User: The target is antibiotic biosynthesis monooxygenase from Cyanophyceae.

Target sequence: MTQLTVVAKIQAKSGSEAVLYQELLQLIQPTLLEEGCLNYDLHRSIEDKTLFLFYENWASRVFWEKQIVSEHIGVFQKNTEGLIENWELLLMKPEKSRS

Starting binder: QRRESREEIEEELAELRRLVREILSPGAGDKDEKRALIVEFFKLFLETNDPEVKKKVARALLQVMDSNKDEFPDDMIVQIARAIVKERYAELTQ

Predicted complex (target, then binder):
Amino acid sequence: MTQLTVVAKIQAKSGSEAVLYQELLQLIQPTLLEEGCLNYDLHRSIEDKTLFLFYENWASRVFWEKQIVSEHIGVFQKNTEGLIENWELLLMKPEKSRS
Amino acid sequence: QRRESREEIEEELAELRRLVREILSPGAGDKDEKRALIVEFFKLFLETNDPEVKKKVARALLQVMDSNKDEFPDDMIVQIARAIVKERYAELTQ
């Protein structure tokens, strides 16, 4: 299995950042309980209060793919309808391991 | 994992085709229903281990998503699912 790193950038619409922040926080504990989740760390931009970032590592891509259809992701999508300006996912693999 | 017979696989595919037709029929414009079916087909795609079944589900799912792509412009789950299925379908057809 090849470890997967995911960087998820999520930008709130102006004025929606406080509500979006609370919904992003709700993702943390359920996601950490998913099989194969190694870390799930929320960050907020210092210079742009509407910009958030998840830094994630998964034991494999298959585990990450399964969490996309999890109940808590579905709840997040419904609760944040209209609050997100744009988003981006970067799927990467670690390059420093020799094994 | 699953050890489905050929008849069971073909029955599942026939049901999938029937549901696709229901989404696209006159009067079937409920966006929430289409979204739920897309997510359900994506779950089926992820759970299926047989490469031939996986390929057929992927083809049908991509057809549904492409036919309705203007209805879900801000739906992160649907867009991620489409990207995953498209990549996996390309791998399965090489």

Expert: All structures and binding effects here are predictions, not measurements, and may be mistaken.

User: The first step makes binder mutations E47→D and E87→I. E47 has no steady contact, and E87 forms a salt bridge with target R61. Is stronger binding predicted than for the start?

Expert: Yes, and this becomes the running best. D47 makes no steady contact and I87 only grazes target R61, which now pairs with binder E91 and packs against binder R88. That rearrangement may help, though neither mutation is tested alone.

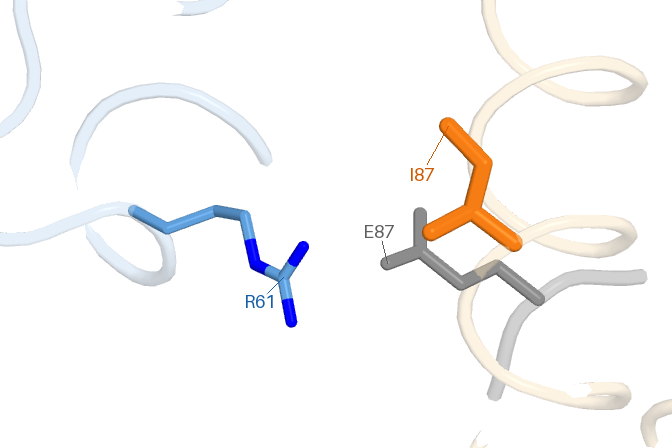
E87→I beside target R61, with the old side chain gray, the new one orange and target residues blue. The close-ups each come from a single predicted structure, whose polar contacts are dashed; the text follows the consensus of the predictions, so the two can differ.

User: Binder I80 packs against target W64, I68 and L89, while binder R88 lies against target R61 and pairs with target E65. Do I80→L and R88→K weaken or strengthen the predicted association?

Expert: They weaken it greatly. L80 trades target W64 for W87, K88 has no steady partner, and binder E91 loses its salt bridge. Both hydrophobic fit and charge pairing may suffer.

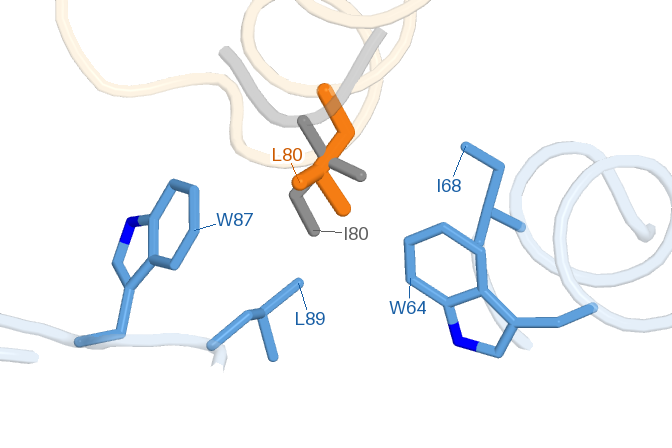
I80→L with target W64, I68, W87 and L89.

User: Binder D74, in a loop, brushes target Q77, and binder E91 pairs with target R61. Should I prioritize D74→F with E91→D?

Expert: No, predicted binding falls sharply, with no reliable placement on the target. The shorter aspartate may not reach target R61, but the bulky phenylalanine could also be responsible.

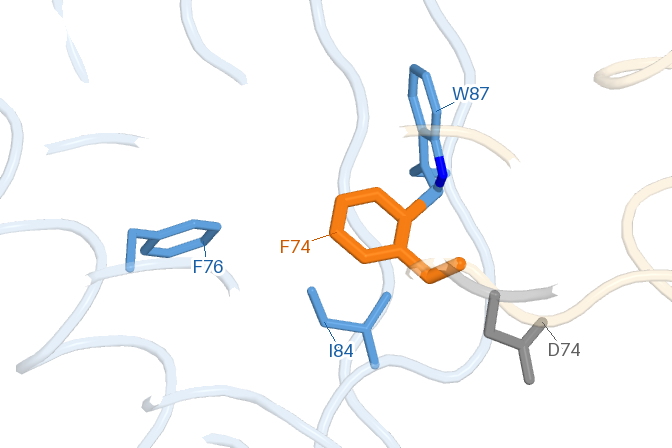
D74→F with target F76, I84 and W87.

User: Binder D75 grazes target Q77, and binder I80 sits against target W64, I68 and L89. Claim: D75→P with I80→Q binds better than the running best. Agree or disagree?

Expert: Disagree; it is predicted to bind far worse. P75 has no steady contact, and Q80 lies against target I68, W87 and L89. A polar amide probably suits that greasy patch poorly.

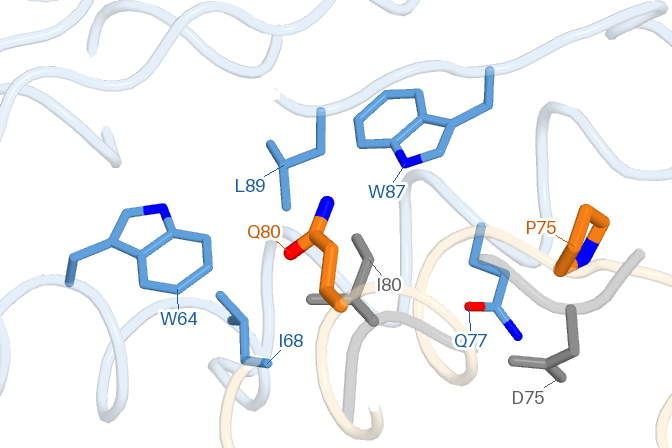
I80→Q and D75→P with target W64, I68, Q77, W87 and L89.

User: Binder R35 just reaches target Q77, and binder R88 pairs with target E65. Imagine only R35→L and R88→Q changing. How would affinity compare?

Expert: Predicted affinity is lower. L35 makes no steady contact, and Q88 hydrogen-bonds to target E65. A neutral bond may be a poor substitute for the salt bridge.

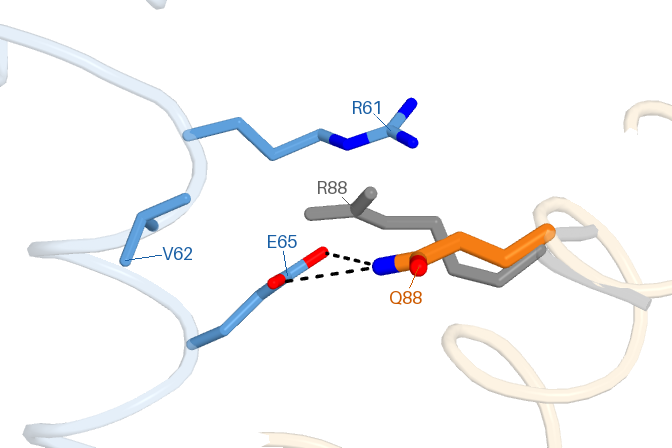
R88→Q with target R61, V62 and E65.

User: Binder M76 packs on target W87 and makes a backbone hydrogen bond to target Q77; binder A83 has no steady partner. Do M76→I and A83→R bring stronger binding?

Expert: Yes, stronger binding is predicted, and both carry forward. I76 keeps methionine's contacts, and binder I77 gains a backbone hydrogen bond to target Q77. R83 hydrogen-bonds to the backbone of target L89 and packs on target L91. Its reach to this strand plausibly helps, though its share is not isolated.

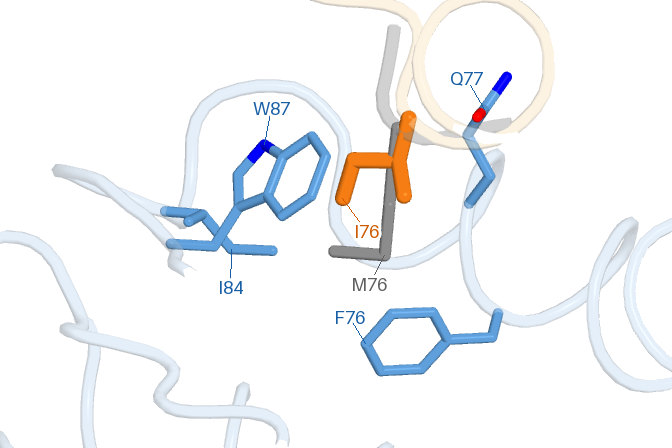
M76→I with target F76, Q77, I84 and W87.

User: Binder L46 rests on target E65 and K66, and binder Q79 on target W87. Do L46→D and Q79→A weaken or strengthen the association?

Expert: They weaken it severely in the prediction, leaving no trustworthy bound arrangement. Both shrink packing side chains, and aspartate may also repel target E65.

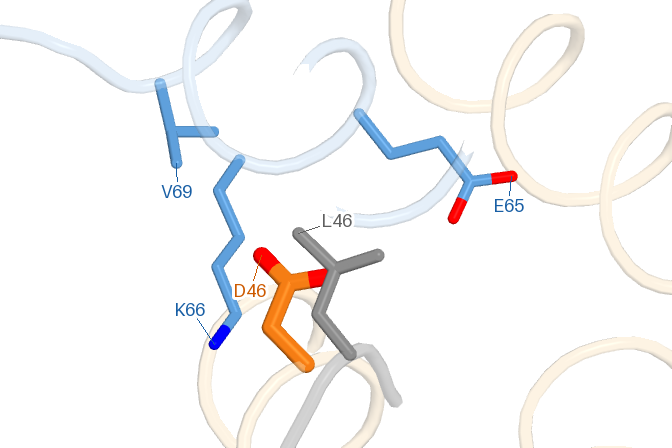
L46→D laid onto the earlier design's pose, with target E65, K66 and V69.

User: Should I prioritize L46→E with I84→V? Binder L46 packs on target E65 and K66, and binder I84 on target W64 and E65.

Expert: No, predicted binding drops steeply. V84 keeps the same partners. E46 still packs and hydrogen-bonds to the backbone of target K66, but puts negative charge beside target E65, a likely cost. Binder R83 also slips off target L91.

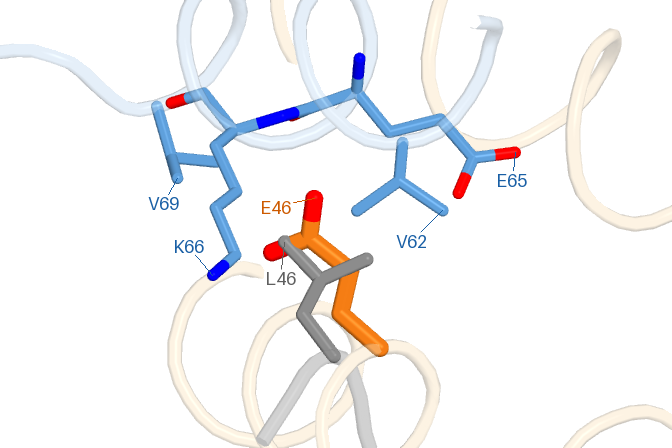
L46→E with target V62, E65, K66 and V69.

User: Binder R35 brushes target Q77, and binder E91 pairs with target R61. Claim: R35→H with E91→T beats the running best. Agree?

Expert: Disagree; modelled binding is worse. H35 still brushes target Q77, while T91 has no steady contact, so the lost salt bridge is the likelier cause.

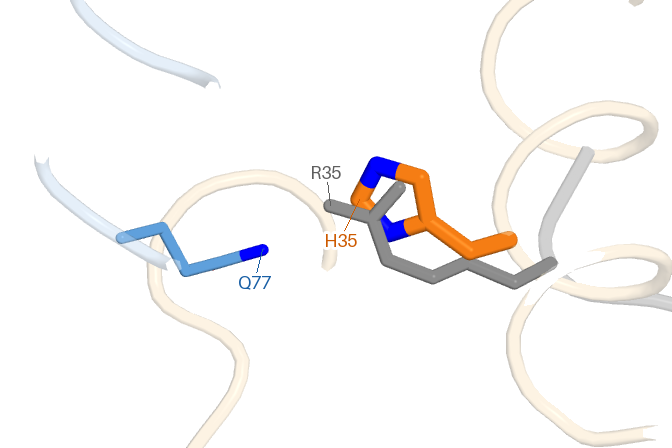
R35→H with target Q77.

User: Binder D75 now hydrogen-bonds to target Q77, and binder R88 pairs with target E65. How would affinity compare with D75→N and R88→K?

Expert: It is expected to be lower. N75 merely packs on target Q77. K88 loses target E65 yet stays near the positive target R61, apparently keeping the repulsion without the compensating attraction.

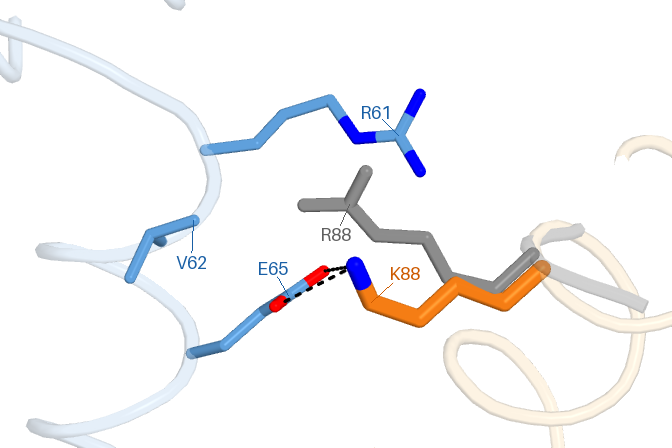
R88→K with target R61, V62 and E65.

User: Binder T48 has no steady contact. Binder I76 packs on target W87 and makes a backbone hydrogen bond to target Q77. Do T48→V and I76→E strengthen binding?

Expert: Yes, predicted binding is stronger, making this the running best. V48 has no steady contact either. E76 stays on target W87 and hydrogen-bonds to target Q77, which gains a bond from binder R35 but loses the one with binder I77. Polar partners may suit this glutamine.

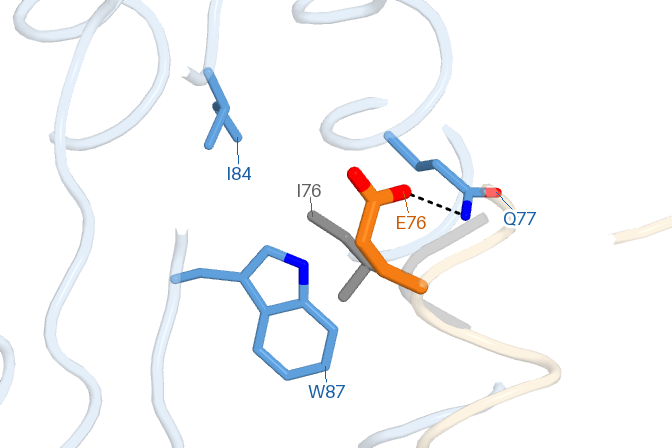
I76→E with target Q77, I84 and W87.

User: Binder F42 packs on target V69, and binder I80 on target W64, I68, W87 and L89. Do F42→W and I80→L weaken or strengthen the association?

Expert: They weaken it greatly in the model. W42 spreads onto target E65 and I68, while L80 loses target W87. The larger ring may crowd the interface, and leucine may fit less snugly than isoleucine.

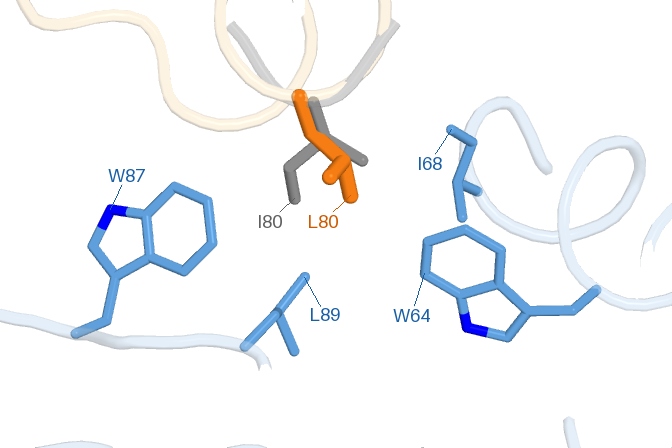
I80→L with target W64, I68, W87 and L89.

User: Binder F42 and K43 both lie against target V69. Should I prioritize F42→W with K43→I?

Expert: No, predicted binding falls sharply, and no dependable complex emerges. Tryptophan again looks suspect, though it is never tried alone.

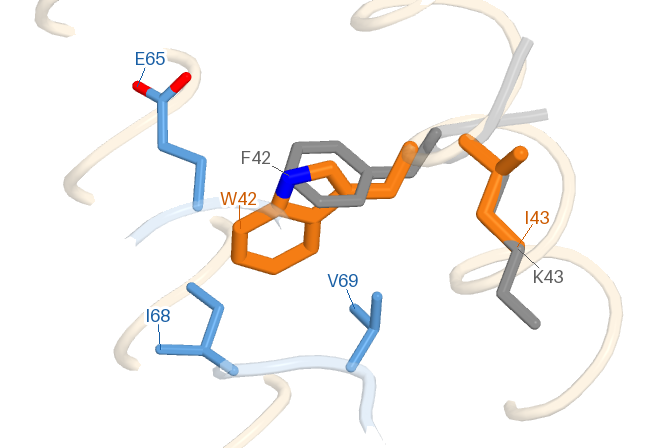
F42→W and K43→I with target E65, I68 and V69.

User: Binder F42 touches target V69, and binder I87 grazes target R61 and L91. Claim: F42→Y with I87→E binds better. Agree?

Expert: Disagree; it is predicted to bind worse. Y42 adds packing on target E65 and I68 and a hydrogen bond to that glutamate's backbone. E87 regains its salt bridge with target R61, but binder R83 leaves target L91. The added contacts do not explain the decline.

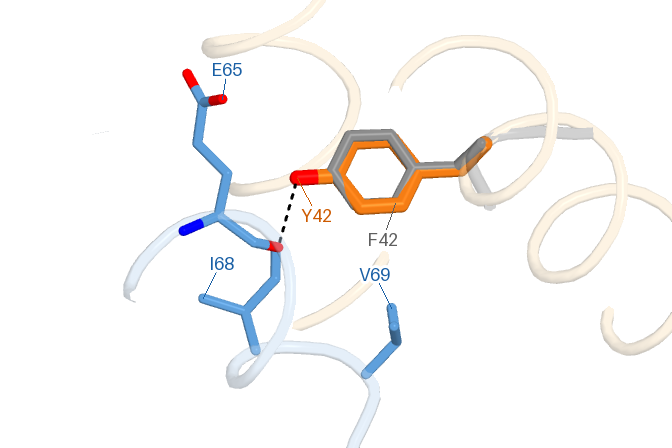
F42→Y with target E65, I68 and V69.

User: Binder L16 has no steady contact, and binder I77 packs on target I73 and Q77. How would affinity compare with L16→K and I77→P?

Expert: Computed affinity is much lower. K16 stays out of contact and P77 keeps isoleucine's partners, but binder R35, D75 and E76 lose their hydrogen bonds to target Q77. Proline may distort the start of the binder's fourth helix.

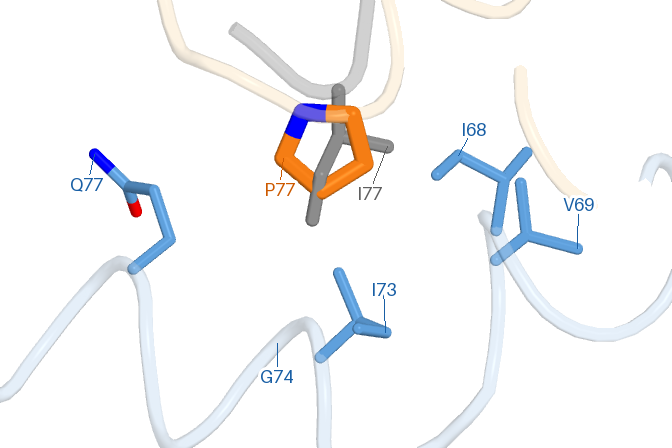
I77→P with target I68, V69, I73, G74 and Q77.

User: Binder I87 brushes target R61 and L91, and binder E91 pairs with target R61. Do I87→V and E91→W bring stronger binding?

Expert: No, predicted binding weakens greatly, with no reliable placement. Tryptophan cannot form the salt bridge, which may be why.

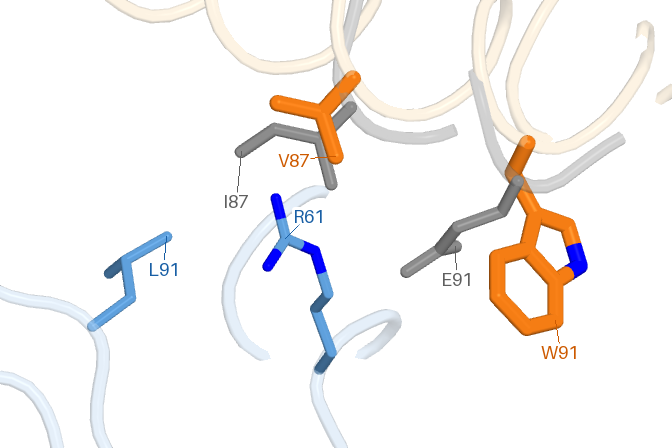
I87→V and E91→W with target R61 and L91.

User: Binder R35 hydrogen-bonds to target Q77, and binder R88 lies against target R61 and pairs with target E65. Do R35→N and R88→K weaken or strengthen the association?

Expert: They are predicted to weaken it severely, and the binding position is uncertain. Asparagine may be too short, and lysine has already failed to hold target E65 in earlier models.

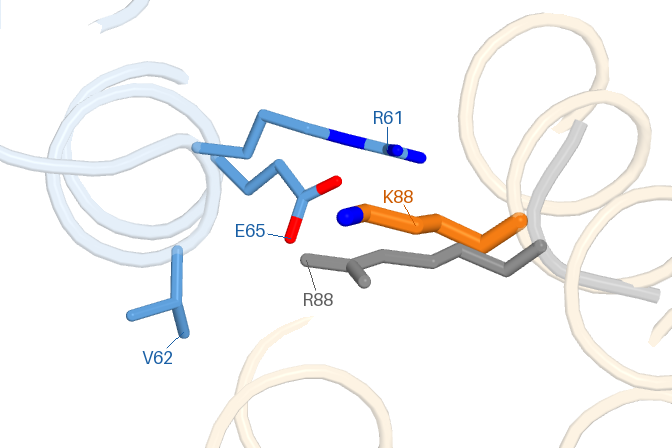
R88→K laid onto the earlier design's pose, with target R61, V62 and E65.

User: Binder R88 and E91 pair with target E65 and R61, respectively. Should I prioritize R88→L with E91→R?

Expert: No, expected binding plunges, with no credible complex. Neither replacement can keep its salt bridge, and R91 would probably repel target R61.

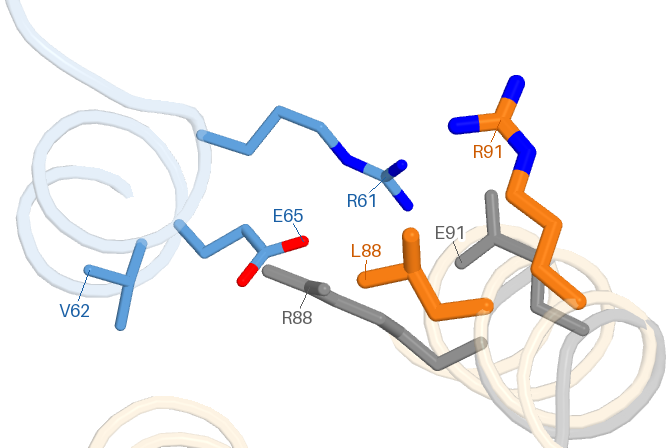
R88→L and E91→R laid onto the earlier design's pose, with target R61, V62 and E65.

User: Binder D47 now pairs with target K66. Binder R83 bonds to the backbone of target L89 and packs on target L91. Claim: D47→L with R83→F binds better. Agree?

Expert: Disagree; it is predicted to bind far worse. L47 has no steady contact, and F83 packs on both target leucines without the hydrogen bond. Hydrophobic bulk seemingly cannot replace these polar links.

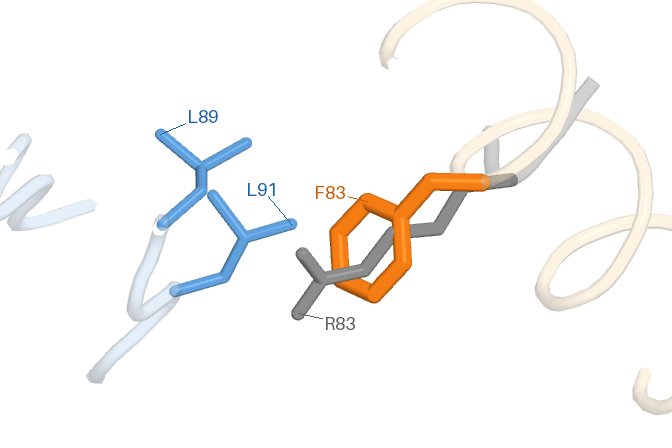
R83→F with target L89 and L91.

User: Which design is best overall, and what does this target want?

Expert: The best carries E47→D, T48→V, M76→E, A83→R and E87→I, and is predicted to bind far better than the start, with a confidently modelled interface.

Final binder: QRRESREEIEEELAELRRLVREILSPGAGDKDEKRALIVEFFKLFLDVNDPEVKKKVARALLQVMDSNKDEFPDDEIVQIARRIVKIRYAELTQ

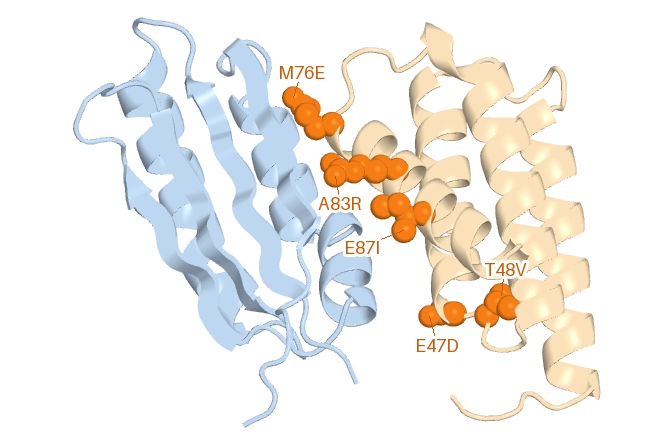
The whole final complex, with the target pale blue, the binder pale orange and side chains that differ from the start as orange spheres.

Since mutations come in pairs, individual preferences are inferences. The predictions favor a hydrophobic center: binder I80 against target W64, I68, W87 and L89, flanked by binder I77 and I84. Binder F42 and K43 cover target V69, and binder L46 rests on target E65 and K66.

Around this center, they favor matched charges: binder R88 for target E65, binder E91 for target R61, and binder D47 for target K66. Target Q77 takes hydrogen bonds from binder R35, D75 and E76, while the long binder R83 reaches the backbone of target L89.

On the binder, the predictions argue against leucine or glutamine at 80, larger rings at 42, acids at 46, proline at 77, and replacing R88 or E91, even with a residue of the same charge.